Designing a nanobody against an Azospirillum HNH nuclease domain protein

The starting design was a nanobody (VHH) of 119 residues, modelled against a helix and neighbouring loops of an HNH nuclease domain-containing protein from Azospirillum.

Target sequence, possibly one domain of the protein: MSRSKLARRRQRLAKFQDDCCFLCGKPLGIEDGGADAPSTHHFIPLSKGGPCNALTNQVVAHRHCNQMIGDRMPTRKEWRRYLKIMWARGFVDTESDAV

Starting nanobody: QVQLVESGGGLVQAGGSLRLSCAASGITSSILVMGWYRQAPGKERELVAGILVNVGSTYYADSVKGRFTISRDNAKNTVYLQMNSLKPEDTAVYYCAAISKTSNNGYYWGQGTQVTVSS

Folding the sequences together gives this model.
């Protein structure tokens, strides 16, 4: 997948998070560069068996938040946030061809 | 792909209990999350409860905390929603849902089961 196609996908996914970082809850940066830039976060880390390409294993976080978290398994609070986001995305996806 | 079949709905008096079941079949090893949402007439769909299949972590909507319990039978690929202290406000169609870890359309929904709580 091209870098611009990945960036557009991240923007669509971020809408289901109110354009806020999944990990810290603060607003995502507008630009694709820098510490506050949107980055794909694998909800179950790849090193812990999380699938790389599954949209259901992808949320959006600040680049630096994603880097700082390492490969830690999600917390209970993060699981609650993840479930709300995935239900919202699922309703839209079943009614359209969107992400 | 995954198929979900709900059962256990019905009519119950306020204060009573019901146990909903959701049996999953198909490629069940790919299921990451199973859960329940509900929709009452004229209202938006509401997430009720969810469970992370491999570790058993759970989520509950504030409106049902302390009254509803989600659980899973690992051997049967079945999740349950134990609903206690039911209120008329709990009246809705309850839908089972699953989130798969595959890259394709990984969201699956059942057809729903009616729960009616009379005062």
């Amino acid at each position: 997948m091209s870098r611009s196609k990945l960036a557009r996908r991240r923007q669509r996914l971020a809408k289901f998070q109110d354009d806020c970082c999944f990990l810290c809850g603060k607003p995502l940066g507008i630009e694709d560069g820098g510490a506050d830039a949107p980055s794909t976060h694998h909800f179950i880390p790849l090193s812990k068996g999380g699938p790389c390409n599954a949209l259901t294993n992808q949320v959006v976080a600040h680049r630096h938040c994603n880097q700082m978290i390492g490969d830690r398994m999600p917390t209970r609070k993060e699981w609650r946030r993840y479930l709300k986001i995935m239900w919202a995305r699922g309703f839209v996806d079943t009614e359209s061809d969107a992400v | 792909q995954v198929q979900l079949v709900e059962s256990g709905g019905g009519l119950v008096q306020a204060g009573g209990s019901l146990r909903l079941s959701c049996a999953a079949s198909g490629i069940t090893s790919s299921i990451l999350v199973m859960g329940w949402y509900r929709q009452a007439p004229g209202k938006e769909r509401e997430l009720v409860a969810g469970i992370l299949v491999n570790v058993g972590s759970t989520y509950y909507a504030d409106s049902v905390k302390g009254r509803f319990t989600i659980s899973r039978d690992n051997a049967k690929n079945t999740v349950y929603l134990q609903m206690n202290s039911l209120k008329p406000e709990d009246t809705a169609v309850y839908y089972c849902a699953a989130i798969s870890k595959t890259s394709n359309n990984g969201y699956y929904w059942g057809q729903g089961t009616q729960v009616t709580v009379s005062s």

Every verdict on binding here came from a prediction of the interface, so structures and outcomes alike were computed, not measured. Numbering is sequential along each chain and follows no antibody scheme.

All three binding loops took part. In CDR1, Leu32 lay against target Ile44 and Val33 against target Trp79. In CDR2, Leu52 also met Trp79, while Tyr59 rested on target Arg80 and Leu83. In CDR3, Ile99 and Tyr107 both touched target Thr56 and Met86, Ser100 made a backbone hydrogen bond to Thr56, and Lys101 met target Pro51. From the framework, Arg45, Leu47 and Trp109 lined the target's helix between Leu83 and Phe91.

Each candidate was built on, and compared with, the best design so far, called the baseline.

Candidate 1. Met34Leu changed a CDR1 residue that had no consistent contact with the target. The candidate ranked about level with the baseline and was not kept. Leucine made no lasting contact either, which probably explains why this hydrophobic swap mattered so little.

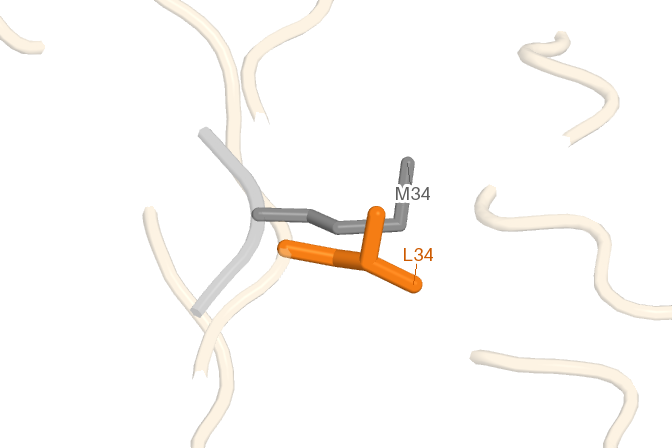
Met34Leu, with the old side chain gray and the new one orange; target residues, blue in close-ups, are too distant to appear here. Each close-up shows one of several predicted models, with close polar atoms joined by dashes; the description keeps to bonds found in a majority of the models.

Candidate 2. Tyr59Lys replaced the CDR2 ring that rested on target Arg80 and Leu83. It came out far behind in the prediction, and the nanobody could not be placed reliably. A positive charge beside target Arg76 and Arg80 was probably repelled.

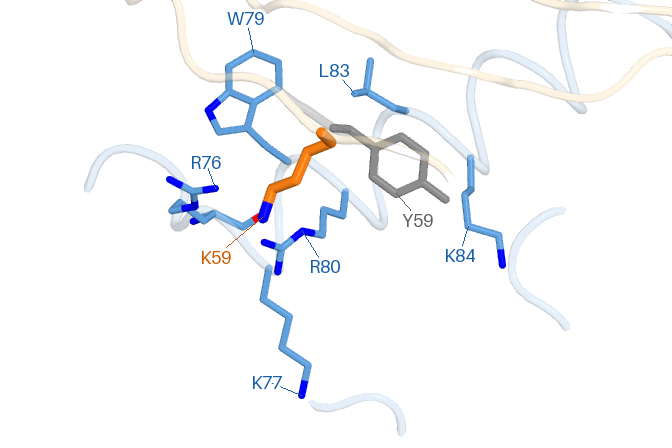
Tyr59Lys beside target Arg76, Lys77, Trp79, Arg80, Leu83 and Lys84.

Candidate 3. Tyr59Leu put an uncharged, branched side chain in place of the same ring on target Arg80 and Leu83. The ranking barely moved, and tyrosine stayed. Leucine lay against target Trp79 and Arg80, suggesting that nonpolar packing could stand in for the ring in this design.

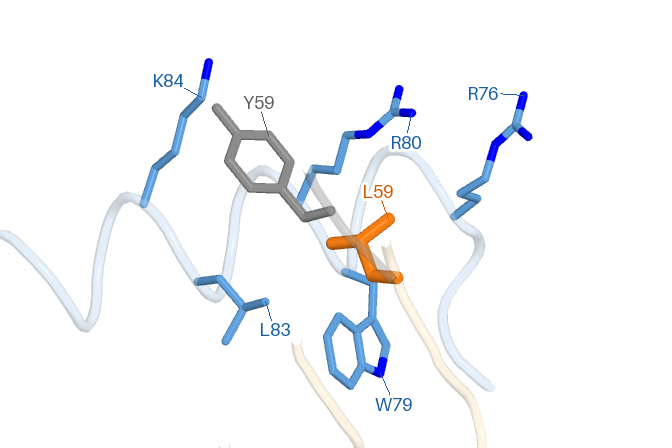
Tyr59Leu with target Arg76, Trp79, Arg80 and Leu83.

Candidate 4. Leu32Ser in CDR1 came with Ser100Asn and Gly106Ser in CDR3. Leu32 had touched target Ile44, the Ser100 backbone had hydrogen-bonded to target Thr56, and Gly106 had grazed that threonine. The trio ranked lower, with no dependable pose. Losing leucine's hydrophobic contact is a plausible cause, but the three effects could not be separated.

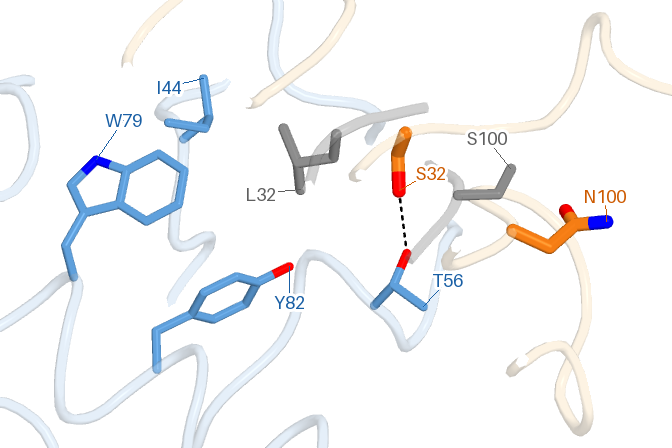
Leu32Ser and Ser100Asn with target Ile44, Thr56, Trp79 and Tyr82.

Candidate 5. Tyr107Pro exchanged the CDR3 tyrosine that spanned target Thr56, Met86, Arg89 and Gly90. The prediction put it behind the baseline and left its placement uncertain. Proline offers less surface and restricts the backbone, and either might have been costly in the loop as it then stood.

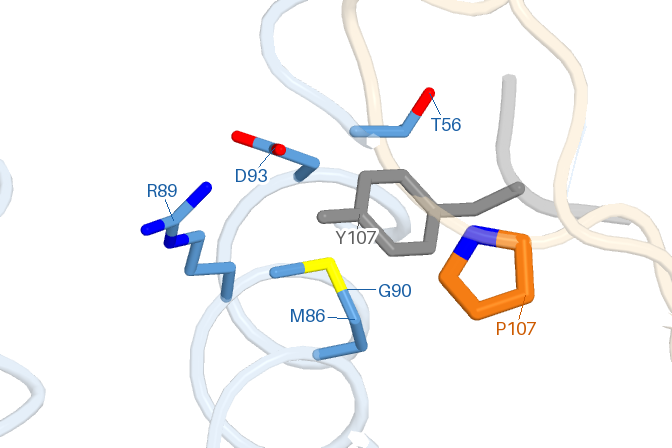
Tyr107Pro with target Thr56, Met86, Arg89 and Gly90.

Candidate 6. Ala98Val enlarged a residue at the base of CDR3 that had no regular partner on the target. It ranked about the same, leaving the baseline unchanged. Valine found no partner either, so the added bulk seemed to be simply tolerated.

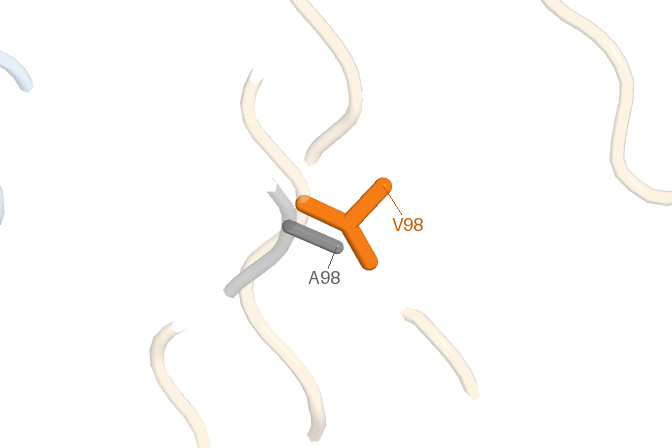
Ala98Val, with no target residue near enough to draw.

Candidate 7. Leu52Asn swapped the CDR2 leucine on target Trp79 for a polar residue of similar size. This candidate ranked lower, and no convincing pose emerged. An amide, which prefers water or hydrogen-bond partners, was probably a poor match for this hydrophobic patch.

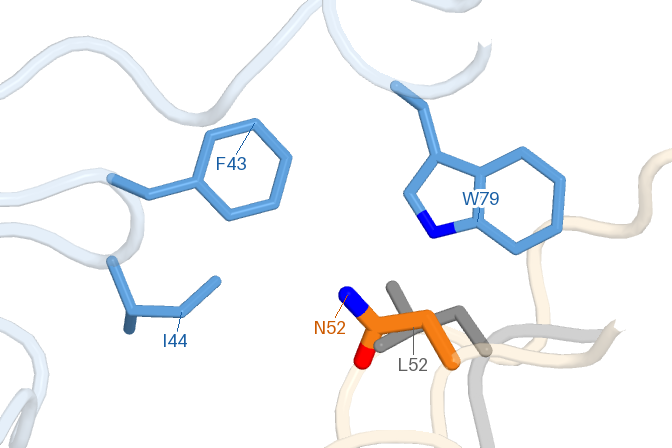
Leu52Asn with target Phe43, Ile44 and Trp79.

Candidate 8. Leu52Asn appeared again, now with Asn104Ser and Tyr107Asp in CDR3. Leu52 had met target Trp79, Asn104 had no stable contact, and Tyr107 had covered target Thr56, Met86, Arg89 and Gly90. The combination came out far behind in the prediction, without a trustworthy pose. The drop exceeded that of Leu52Asn alone, perhaps because aspartate brought a charge to a largely nonpolar surface, though Asn104Ser could have contributed.

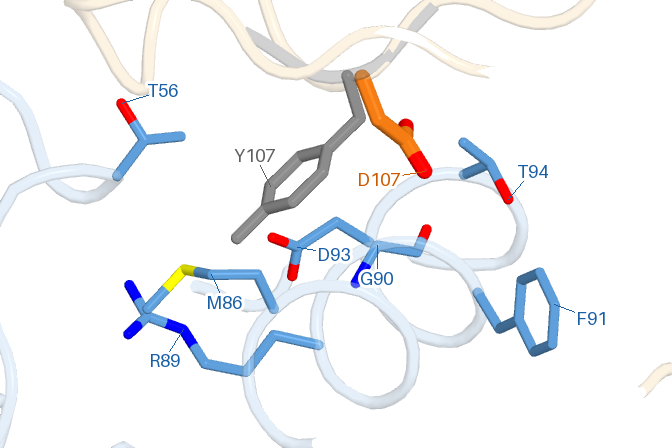
Tyr107Asp with target Thr56, Met86, Arg89, Gly90, Phe91 and Asp93.

Candidate 9. Leu52Ile moved the branch point of the CDR2 side chain that touched target Trp79. It came out ahead in the prediction and became the baseline. Isoleucine kept Trp79 and also reached target Ile44. Taken with the asparagine result, this suggested a site that favored hydrophobic residues and was sensitive to their shape.

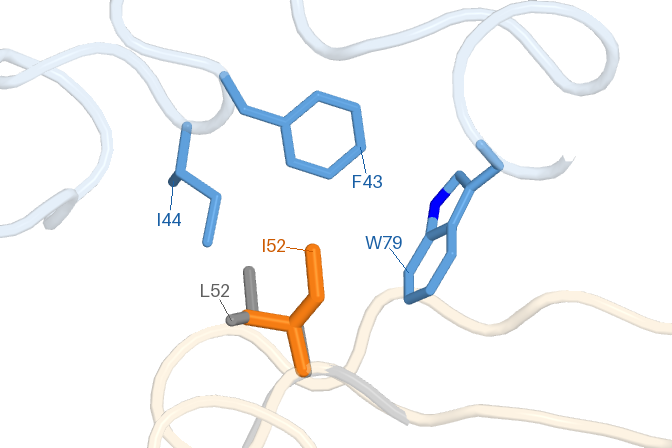
Leu52Ile with target Phe43, Ile44 and Trp79.

Candidate 10. Val33Leu lengthened a CDR1 residue that, in the new baseline, only brushed target Tyr82 and Leu83. It ranked lower, so valine stayed. Leucine did settle against both residues, but framework Trp109 lost its contact with target Trp87. The extra bulk may have improved local packing at the expense of the fit elsewhere.

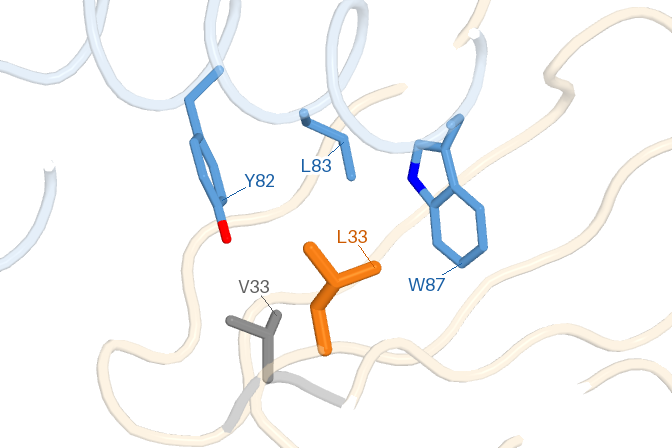
Val33Leu with target Tyr82, Leu83 and Trp87.

Candidate 11. Ala97Ile, Ala98Ile and Tyr107Pro changed CDR3 together. Ala97 had rested on target Trp87, Ala98 had grazed it, and Tyr107 still covered target Thr56, Met86, Arg89 and Gly90. The candidate ranked higher, and all three mutations entered the baseline. The nanobody shifted, so that Pro107 met target Met86 and Phe91, Ile97 skimmed target Leu83, and Ile98 had no lasting contact. Framework Arg45 moved from target Phe91 to Trp87. In CDR2, Ile52 gained target Pro74, Asn54 hydrogen-bonded to the backbone of target Lys48, and Tyr59 left target Leu83. Since Tyr107Pro alone had ranked lower earlier, its effect probably depended on the surrounding sequence, and no single mutation can take the credit.

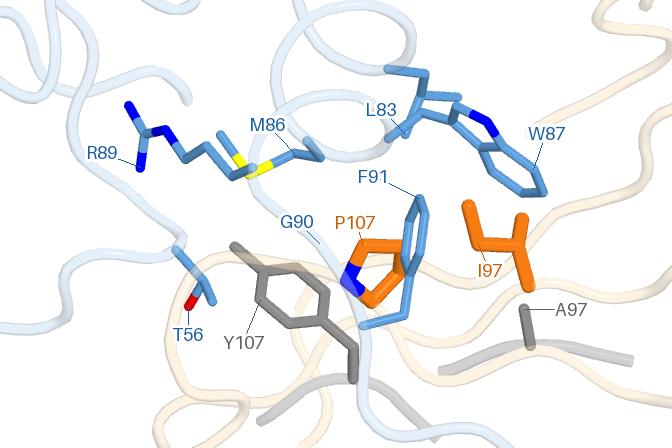
Tyr107Pro and Ala97Ile with target Leu83, Met86, Trp87 and Phe91.

Candidate 12. Tyr59Phe removed the hydroxyl from the CDR2 tyrosine, which now lay against target Arg76, Trp79 and Arg80. The prediction placed it far behind. Phenylalanine retained only Trp79, and the nanobody's Ile52 lost target Pro74. The hydroxyl may have helped seat the ring among the arginines. Leucine, which also lacks it, had been tolerated earlier, so any such need may be specific to the ring or the shifted pose.

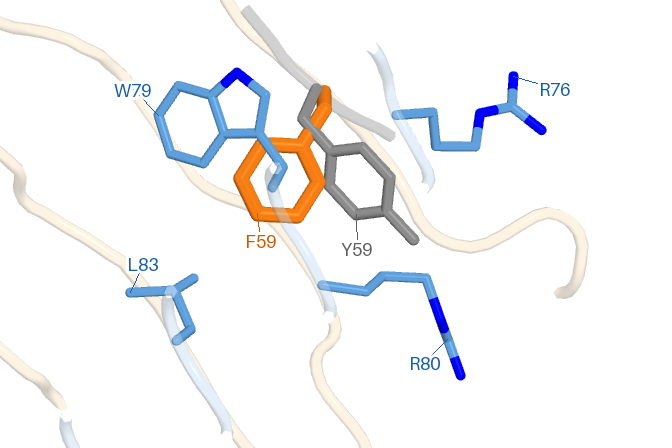
Tyr59Phe with target Arg76, Trp79, Arg80 and Leu83.

Candidate 13. Pro107Gly took away the CDR3 ring that touched target Met86 and Phe91. It ranked higher and was carried forward as the baseline. Glycine had no persistent contact of its own, but the nanobody's Ile52 added target Phe43. A freer backbone may have let the nanobody settle better, although the local contacts do not explain the gain.

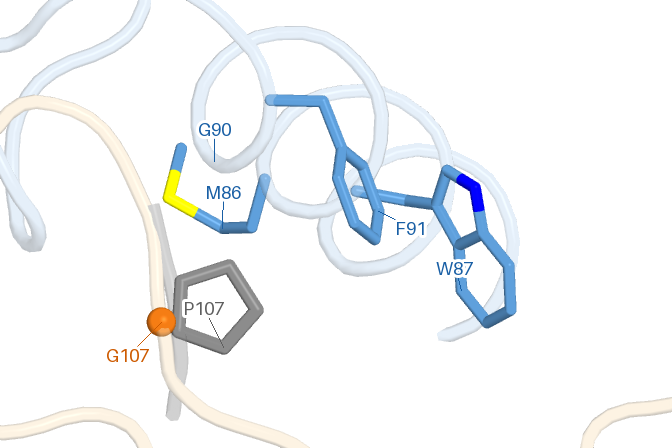
Pro107Gly with target Met86, Trp87, Gly90 and Phe91.

Candidate 14. Gly107Glu added an acidic side chain where glycine had made no regular contact. This one ranked far lower, with no reliable placement. Glutamate may have pushed a charge toward target Met86, Trp87 and Phe91, or disfavored a backbone shape that glycine allowed.

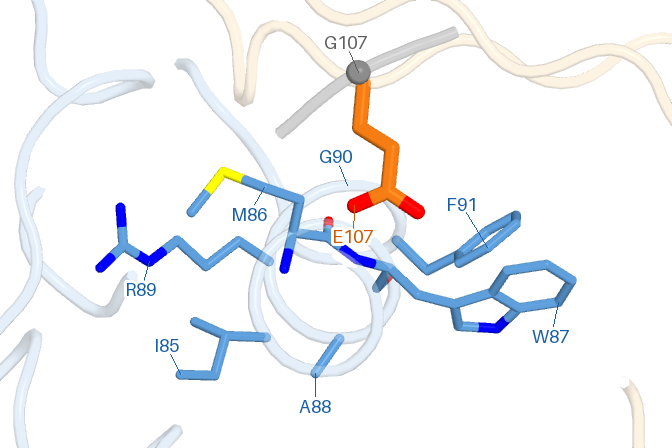
Gly107Glu with target Met86, Trp87, Arg89, Gly90 and Phe91.

Candidate 15. Val33Pro altered the CDR1 valine, which in this baseline sat against target Trp79. It came out far behind in the prediction, and its pose was uncertain. Proline is similar in size but lacks a backbone NH, so it may have distorted the end of the loop.

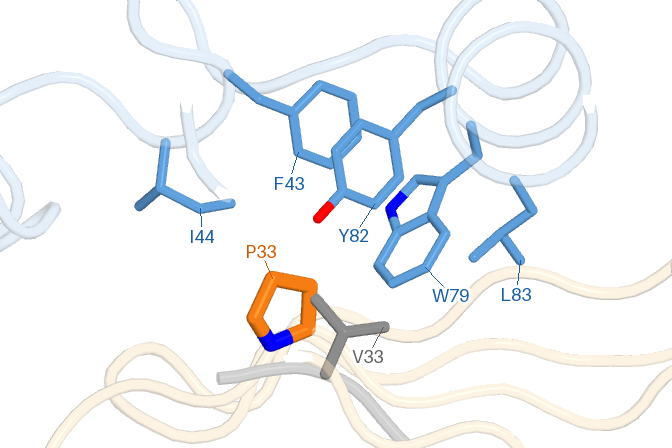
Val33Pro with target Phe43, Ile44, Trp79, Tyr82 and Leu83.

Candidate 16. Ile52Asn replaced the CDR2 isoleucine nestled among target Phe43, Ile44, Pro74 and Trp79. The candidate ranked far lower and could not be positioned with confidence. Asparagine cost more here than in the starting design, plausibly because this position had become the center of a larger hydrophobic cluster.

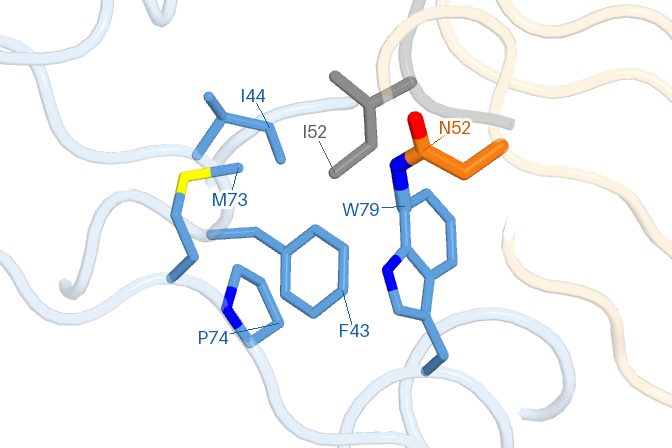
Ile52Asn with target Phe43, Ile44, Met73, Pro74 and Trp79.

The best design overall was candidate 13, which differed from the start by Leu52Ile, Ala97Ile, Ala98Ile and Tyr107Gly. It ranked far higher than the starting nanobody, and its interface was predicted with confidence.

Final nanobody: QVQLVESGGGLVQAGGSLRLSCAASGITSSILVMGWYRQAPGKERELVAGIIVNVGSTYYADSVKGRFTISRDNAKNTVYLQMNSLKPEDTAVYYCIIISKTSNNGGYWGQGTQVTVSS

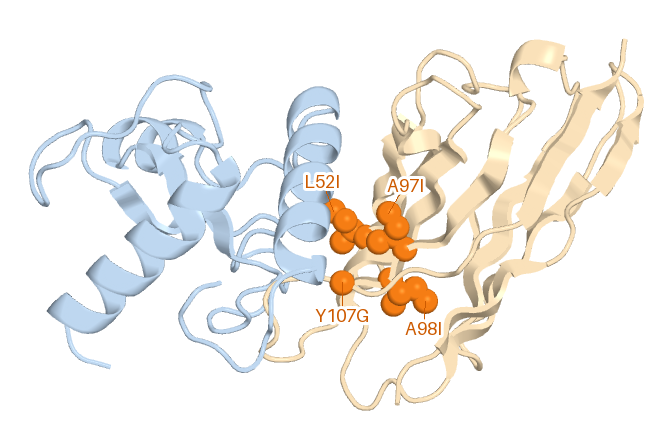
The whole final complex, with the target pale blue, the nanobody pale orange and the side chains that differ from the start as orange spheres.

Against this target, the predictions favored hydrophobic packing around its Trp79. Isoleucine suited nanobody position 52, joining that tryptophan to target Phe43, Ile44 and Pro74. Compact valine was preferred at position 33, and tyrosine at 59 beside target Arg76 and Arg80. In CDR3, isoleucines at 97 and 98 were favored as part of a group, and alongside them glycine was the best residue tried at 107.

The rest of the modelled interface was not tested residue by residue. Framework Tyr37, Arg45 and Trp109 gathered around target Trp87, while the nanobody's Leu47 and Ile99 lay along the same helix and its Leu32 and Lys101 met target Pro51. Polar links ran from nanobody Asn54 to the backbone of target Lys48 and Gly49, from the Ser100 backbone to target Thr56, and from Asp62 and the Tyr60 backbone to target Arg76.

The nanobody residues that the predictions disfavored were asparagine at 52, leucine or proline at 33, an acidic side chain at 107, and lysine at 59, along with phenylalanine there once the pose had shifted.